The target is a transcriptional regulator, the AbiEi antitoxin of a type IV toxin-antitoxin system, or possibly one domain of it: MTQPITTRVQSKISSLSNGVVFASNSFRFLDANQNSVEKELSKLNADGVIKRFRKGIYYKPQKSSLFGDVLPNPSAIAQAIAKLNDAHIVPDGSMALNMLGLSDQVPMKYIYLNDKLHKSEFVGNTEIVFKRINAKKLTTSNKRVGLVLSAIDYLGKDAFDDKDLVKDFASKLKVSDVKDLDMASRYYPLWVKTRVSEIINEIH

The starting binder was a helical miniprotein of 73 residues: SKLEKMQKLKGQIAKEFVKRGNEKIAEEVKIMFVYLVNNGDDPKIIEQFKNAVKKLPPEVREAGKELLELAQS

Modelled complex:
Amino acid sequence: MTQPITTRVQSKISSLSNGVVFASNSFRFLDANQNSVEKELSKLNADGVIKRFRKGIYYKPQKSSLFGDVLPNPSAIAQAIAKLNDAHIVPDGSMALNMLGLSDQVPMKYIYLNDKLHKSEFVGNTEIVFKRINAKKLTTSNKRVGLVLSAIDYLGKDAFDDKDLVKDFASKLKVSDVKDLDMASRYYPLWVKTRVSEIINEIH
Amino acid sequence: SKLEKMQKLKGQIAKEFVKRGNEKIAEEVKIMFVYLVNNGDDPKIIEQFKNAVKKLPPEVREAGKELLELAQS
């Protein structure tokens, strides 16, 4: 039995964890008029059930016993912006290293390589940068593989003369990632493919 | 450097919450750290962190005080 659109939107939002960031087009699969979805989201925002970050991007409020009102994770905001624009994204550079556990430094700027957007967005003074790149480098849905390739490209060729680094990268991957990594690397320069082969040889 | 010191202090605080089984608060510490570093001149952010420091476990309260001092310097 199909419930009214307002009930289905309310039910979906009720099921989300506090602090979750979402795009309004996440409700596409409800077979609903998008105007009706947007109207209900606007009402829930006015009621304080959700907060609006900007047009089409909302989050559930979160309270912390330590911080009180917790601000949204900039990474989650970036993913919601990408979703709203149907963009494929991968973290760039030092973000990828941190997410892989290869760096303890938390990035102060959030940089995403993607196929749709070339702009900056801000959360307070924290910058989220979307750098548009060739979509051929965004061909994998395997997130670990995407992070690894982004991190290799960022560190550059000479970093991998350190064979402990090769082993460290391999330790972040599974045997089930090998096909995806090999396939995704084919659009990269030869030196990247060479380092990918070395890393694959160290996966257990 | 100042940011390296701040990263170490944030790490001490987050690790203490992980040790206490509160990984949710440890993740909140990392997120709110980014806002603190980028918004050290925002009175609302600073007040929020002053209140948080008072609630920290004793083991990391001095780390929290030092982190807040560095953010305002």

The site on the target was made mostly of loops. One ran from Gln62 to Asn73, presenting Leu66 and Phe67, and was met mainly by the binder's second and third helices. Another, from Asp104 to Met108, faced the first and second helices. The end of the second helix lay against the target's Asn125 and Thr126. All structures and binding effects described here were computed, and none was measured.

## Design 1: I31M/F49W

In the starting binder, Ile31 packed against the target's Asn73, and Phe49 against its Phe67. The double change I31M/F49W was predicted to improve binding and became the baseline. Met31 reached Val70 and Pro74 as well as Asn73, while Trp49 stayed on Phe67. The binder's Val34 also picked up Tyr110, though its Glu28 lost a hydrogen bond to Gln62. The longer, flexible methionine probably covered more nonpolar surface, but the larger ring at 49 may have contributed too.

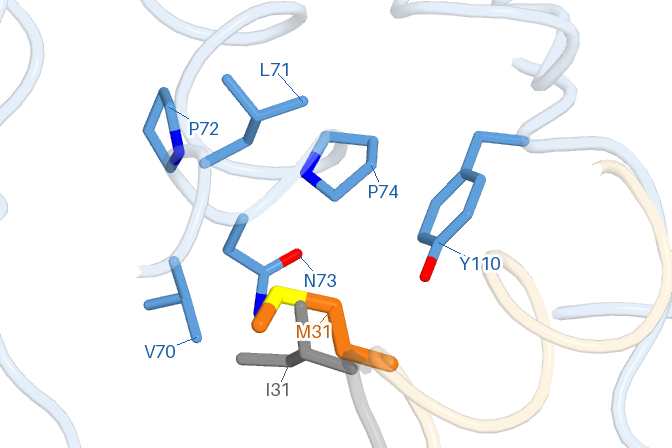
I31M, with the old side chain in gray, the new one in orange, and target residues including Val70, Asn73 and Pro74 in blue. Only one of the repeated predictions is pictured each time, with dashes for its possible hydrogen bonds; only those that persist from model to model count as bonds in the text.

## Design 2: K10E

K10E reversed the charge of a first-helix lysine that hydrogen-bonded to the backbone of the target's Asp104 and lay against Val106. This design ranked higher and was carried forward as the baseline. Glu10 itself only grazed Val106, but the binder's Gln7 and Phe33 now packed on that valine, and its Lys30 gained a hydrogen bond to Asn98. The benefit seems to have been indirect, with the neighbors settling closer once the lysine was gone.

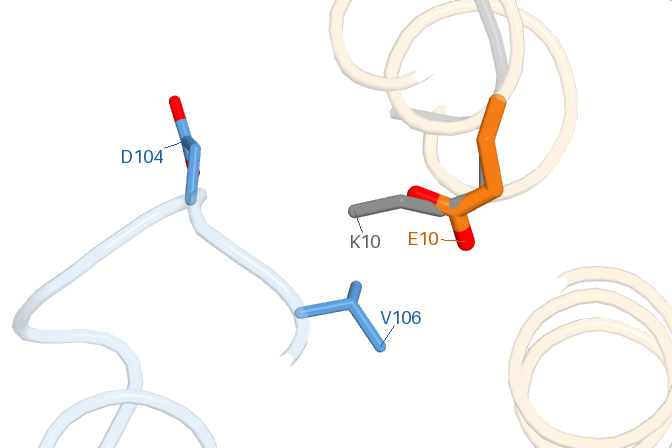
K10E beside the target's Asp104 and Val106.

## Design 3: L3F/E28R

The binder's Leu3 rested on the target's Met108, while Glu28 hydrogen-bonded to Ser64 and packed on Phe67. With L3F/E28R, the binder was predicted to bind much more weakly, and the baseline stood. Phe3 kept Met108. Arg28 still touched Ser64 and Phe67 but hydrogen-bonded to Gln62 instead, and the binder's Met31 lost Val70. These modest shifts did not explain so large a drop, and either change could have caused it.

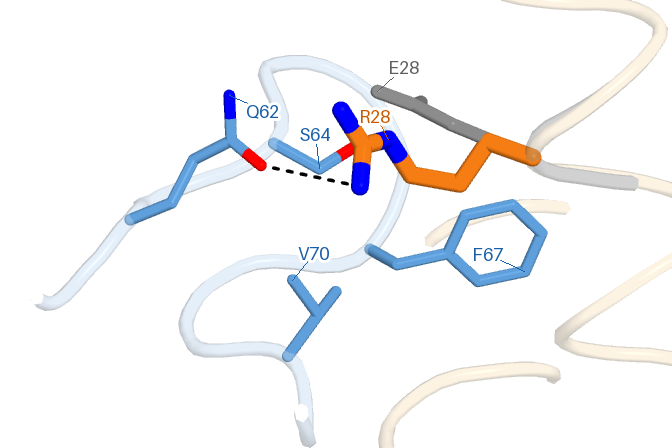
E28R among the target's Gln62, Ser64, Phe67 and Val70.

## Design 4: Q7R/M32V

Q7R/M32V replaced a glutamine that packed on the target's Gln105 and Val106 and hydrogen-bonded to the Val106 backbone, along with a methionine that touched Phe67. The pair was computed to be unfavorable. Val32 still reached Phe67, and Arg7 kept the backbone bond but not the packing. The binder's Lys30 also let go of Asn98, and its Phe33 of Val106. Arginine may have unsettled this corner, although the smaller residue at 32 could share the blame.

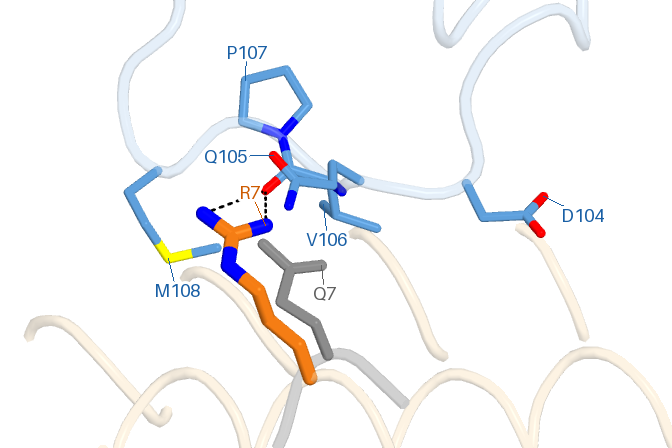
Q7R along the target loop from Asp104 to Met108.

## Design 5: Y35V/A52R

The binder's Tyr35 lay against the target's Leu71, Pro74, Val123 and Thr126 and hydrogen-bonded to the Pro72 backbone. Ala52, in the third helix, sat on Leu66 and Phe67. Y35V/A52R ranked far lower than the baseline. Val35 merely brushed Thr126, while Arg52 kept the alanine's partners and added a bond to the Phe67 backbone. Farther off, the binder's Leu3, Val34 and Asn38 each gave up contact. Crowding by arginine might have shifted the binder, but its effect could not be separated from the valine's.

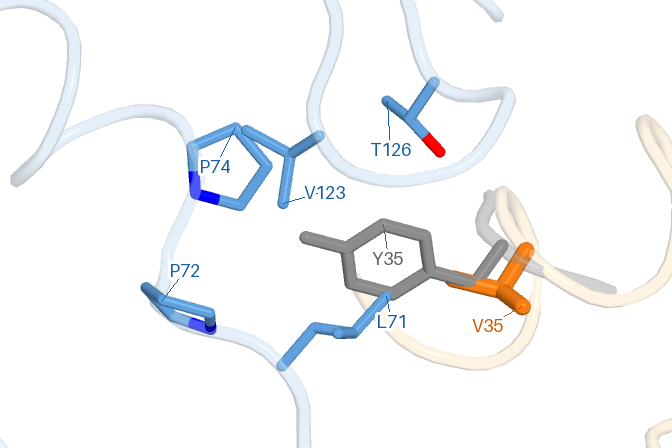
Y35V with the target's Leu71, Pro72, Pro74, Val123 and Thr126.

## Design 6: Q7F

Q7F, made alone, put an aromatic ring where the glutamine had gripped the target's Gln105 and Val106. It was predicted to impair binding. Phe7 packed on the same residues, but its side chain could not hydrogen-bond to the Val106 backbone. As with arginine, the binder's Lys30 lost Asn98 and its Phe33 lost Val106. Since arginine had kept the backbone bond, the common problem may have been a larger side chain disturbing its neighbors.

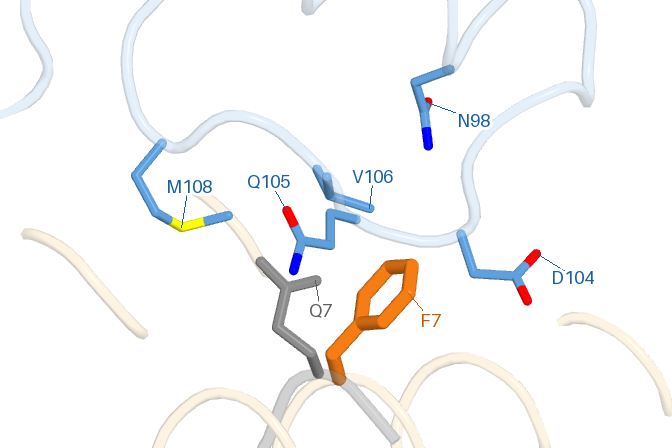
Q7F near the target's Asn98, Gln105, Val106 and Met108.

## Design 7: K30M/N38A

K30M/N38A altered two polar residues of the second helix. Lys30 had bonded to the target's Asn98 and packed on Val106, while Asn38 had hydrogen-bonded to Thr126, to the Met108 backbone and, through its own backbone, to Asn125. The result was computed to be strongly unfavorable. Met30 kept only its packing, and Ala38 its packing and the bond to Asn125. The binder's Val34 also came off Met108, and its Gln7 stopped packing on Val106. Lost side-chain hydrogen bonds were the likely cost, though the share of each position was unknown.

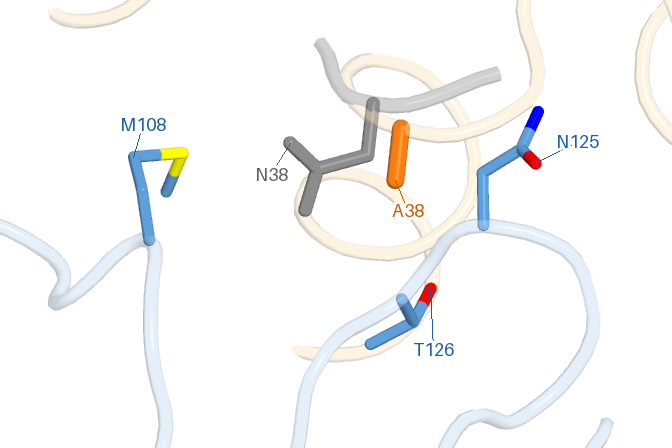
N38A facing the target's Met108, Asn125 and Thr126.

## Design 8: Q7Y/K55L

Q7Y/K55L changed the glutamine on the target's Val106 loop together with Lys55, which packed on Leu66 and hydrogen-bonded to the Ser65 backbone. Weaker binding was predicted. Tyr7 retained the glutamine's contacts and added Met108, while Leu55 kept only Leu66. However, the binder's Leu3 lost Met108, Lys30 lost Asn98, and Lys15 lost its salt bridge with the target's Asp104. Bulk at position 7 again appeared to come at its neighbors' expense, although K55L was not tested separately.

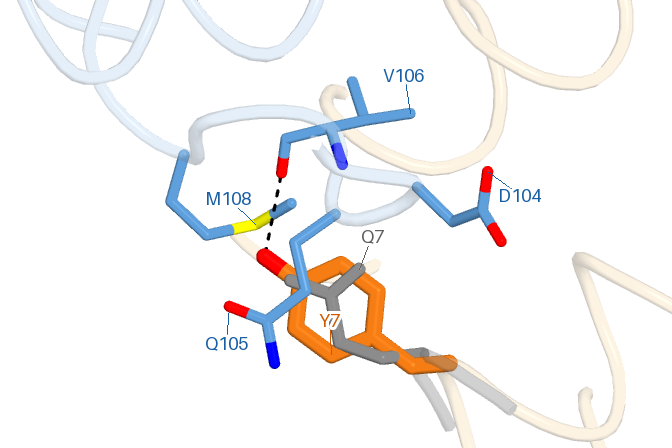
Q7Y with the target's Asp104, Gln105, Val106 and Met108.

## Design 9: N38H

N38H alone put an imidazole in place of the amide that linked the target's Met108 backbone to Thr126. The design ranked much lower. His38 still bonded to Met108 and Asn125, but not to Thr126, which bonded to the binder's Asn39 instead. The binder also lost the packing of Val34 on Met108 and of Gln7 on Val106, along with the bond from Lys30 to Asn98. Neither alanine nor histidine had reproduced the link to Thr126, suggesting that asparagine's size and geometry mattered beyond its polarity.

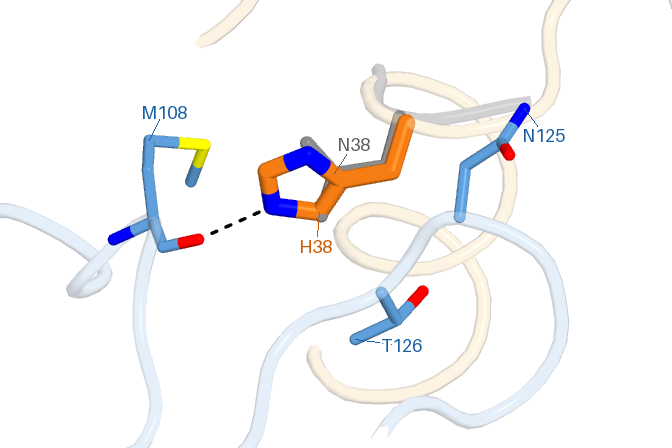
N38H beside the target's Met108, Asn125 and Thr126.

## Design 10: V29L/Q48K

The binder's Val29 packed on the target's Phe67, and Gln48 hydrogen-bonded to the backbone at Phe67 and Asp69. V29L/Q48K was predicted to impair binding. Leu29 added Leu66, and Lys48 touched Leu71 but kept only the bond to Asp69. Among other shifts, the binder's Met31 left Val70 and its Lys15 left Asp104. An amide can both donate and accept hydrogen bonds, so it may have suited this backbone better than lysine, though leucine could also have crowded the loop.

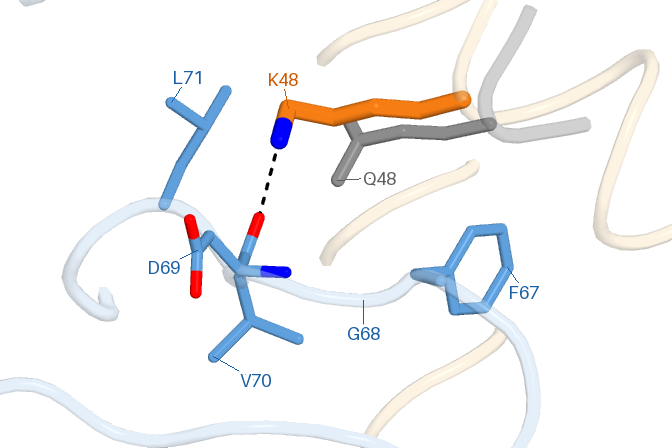
Q48K along the target loop from Phe67 to Leu71.

## Design 11: K30G/V34T

K30G/V34T removed the lysine side chain that reached the target's Asn98 and Val106, and added a hydroxyl at Val34, which packed on Met108 and Tyr110. This binder was predicted to bind far more weakly. Gly30 scarcely met Val106, while Thr34 bonded to the Pro107 backbone and kept Met108 but lost Tyr110. Glycine tends to destabilize a helix, and threonine brought polarity into a nonpolar contact, so either could have been costly.

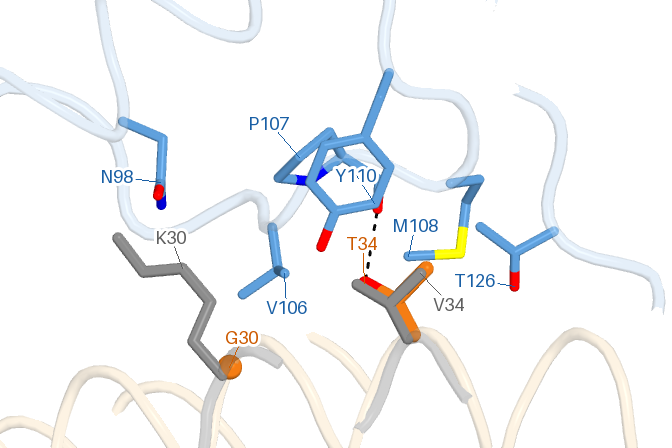
K30G/V34T with the target's Asn98, Val106, Pro107, Met108 and Tyr110.

## Design 12: K55M

K55M took the charge off the third-helix lysine that touched the target's Leu66 and bonded to the Ser65 backbone. The ranking was essentially unchanged, and the baseline was kept. Met55 packed on Leu66 without the hydrogen bond. That bond was apparently dispensable, which also hinted that its loss was not the main trouble in design 8.

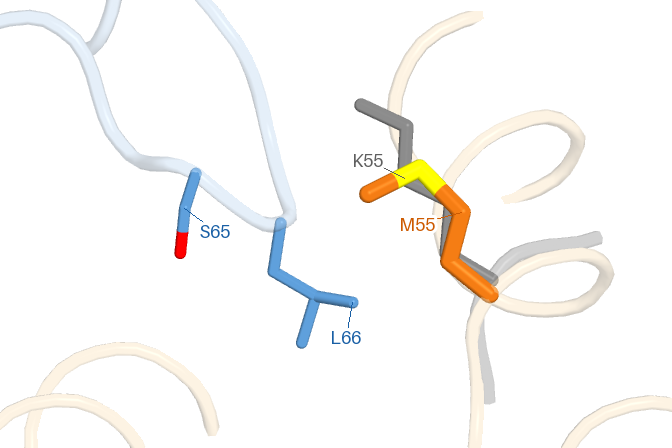
K55M next to the target's Ser65 and Leu66.

## Design 13: F33I/A52I

The binder's Phe33 covered the target's Val106 and Met108, and Ala52 sat against Leu66 and Phe67. Putting isoleucine at both, F33I/A52I, was computed to be highly unfavorable. The complex could not be modeled with confidence, so no new contacts could be read. Both designs that enlarged Ala52 ranked far lower, consistent with little room there, but each also removed an aromatic residue elsewhere.

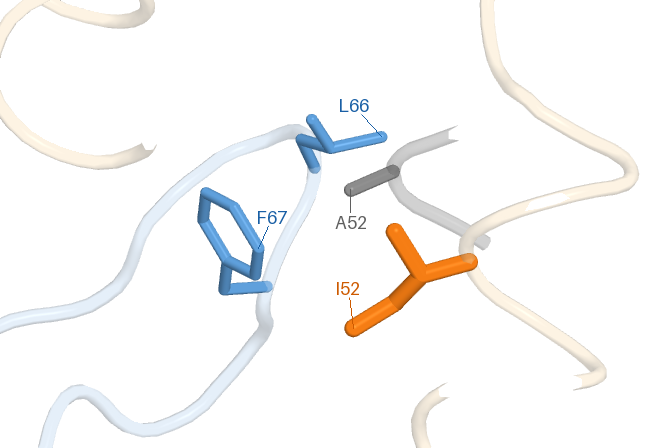
A52I with the target's Leu66 and Phe67.

## Design 14: V34T

V34T was next made by itself, at the valine lying on the target's Met108 and Tyr110. It was predicted to impair binding severely. Thr34 again gained a bond to the Pro107 backbone and lost Tyr110, and the binder's Gln7 no longer packed on Val106. This change was therefore enough for a large drop without K30G. Threonine is close to valine in shape, so the likely cause was a hydroxyl in nonpolar surroundings, for which the new bond did not compensate.

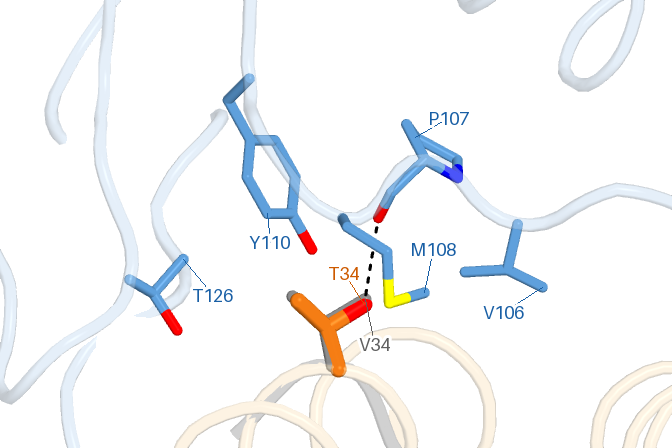
V34T near the target's Pro107, Met108 and Tyr110.

## Design 15: Y35A

Y35A removed the ring that spanned the target's Leu71, Pro74, Val123 and Thr126 and bonded to the Pro72 backbone. The change was computed to be about neutral and was not adopted. Ala35 only grazed Thr126, and the binder's Leu3 lost Met108. The contacts did not explain this tolerance. Losing tyrosine was thus unlikely to account for design 5, which pointed instead to Arg52 or to valine itself, a poorer helix former than alanine.

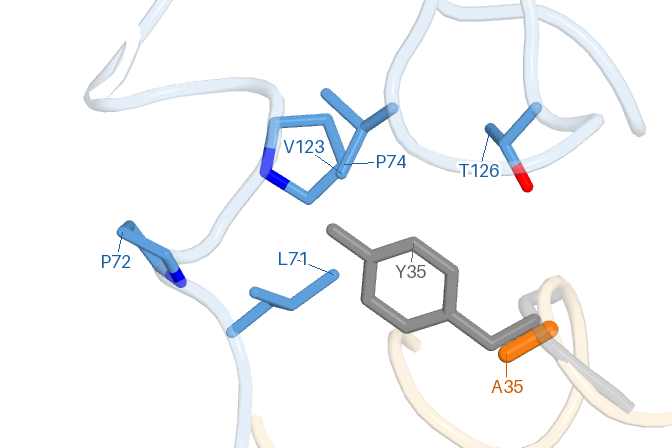
Y35A with the target's Leu71, Pro72, Pro74, Val123 and Thr126.

## Design 16: Q7F/Q48H

Q7F/Q48H replaced two glutamines that bonded to the target's backbone, Gln7 at Val106 and Gln48 at Phe67 and Asp69. The combination ranked far below the baseline. Phe7 packed on Val106 and Met108 without a hydrogen bond, and His48 held only Asp69. The binder's Leu3, Lys15 and Lys30 lost their hold on Met108, Asp104 and Asn98, respectively. The drop exceeded that for Q7F alone, suggesting an added cost from histidine, which like lysine missed the Phe67 backbone.

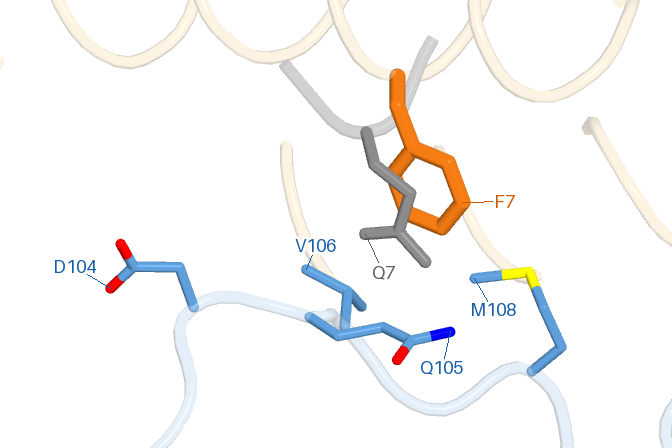
Q7F against the target's Asp104, Gln105, Val106 and Met108.

## What the target wants

The best binder was design 2, carrying K10E/I31M/F49W. It ranked far higher than the start and had a confidently predicted interface: SKLEKMQKLEGQIAKEFVKRGNEKIAEEVKMMFVYLVNNGDDPKIIEQWKNAVKKLPPEVREAGKELLELAQS

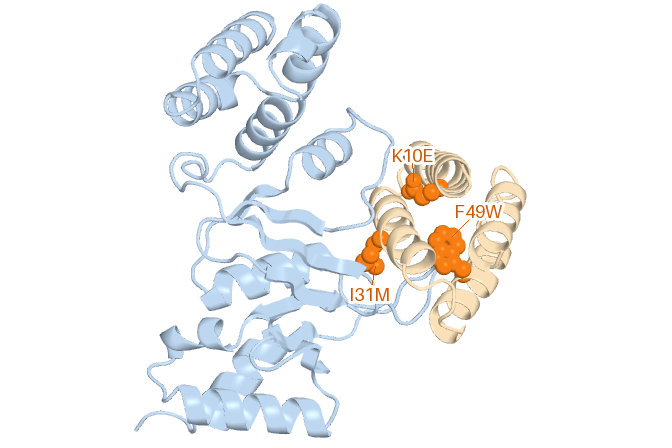
The final complex, with the target in pale blue, the binder in pale orange and the changed side chains as orange spheres.

The predictions favored nonpolar packing on the target's loops, secured by well-fitted amides. The clearest preferences were for valine at binder position 34, against Met108 and Tyr110, for asparagine at 38, between the Met108 backbone and Thr126, and for glutamine at 7, on the Val106 backbone. Glutamate was preferred to lysine at 10. Met31, on Val70 and Pro74, and Trp49, on Phe67, were favored as a pair.

Less direct evidence supported keeping glutamine at 48 for the Phe67 backbone, a small residue at 52 against Leu66 and Phe67, and Lys30 and Phe33 by Val106. Position 55 tolerated methionine and position 35 alanine, despite the contacts lost. The predictions argued against a hydroxyl at 34, against bulkier residues at 7 or 38, and against gaining a contact at the expense of neighboring ones.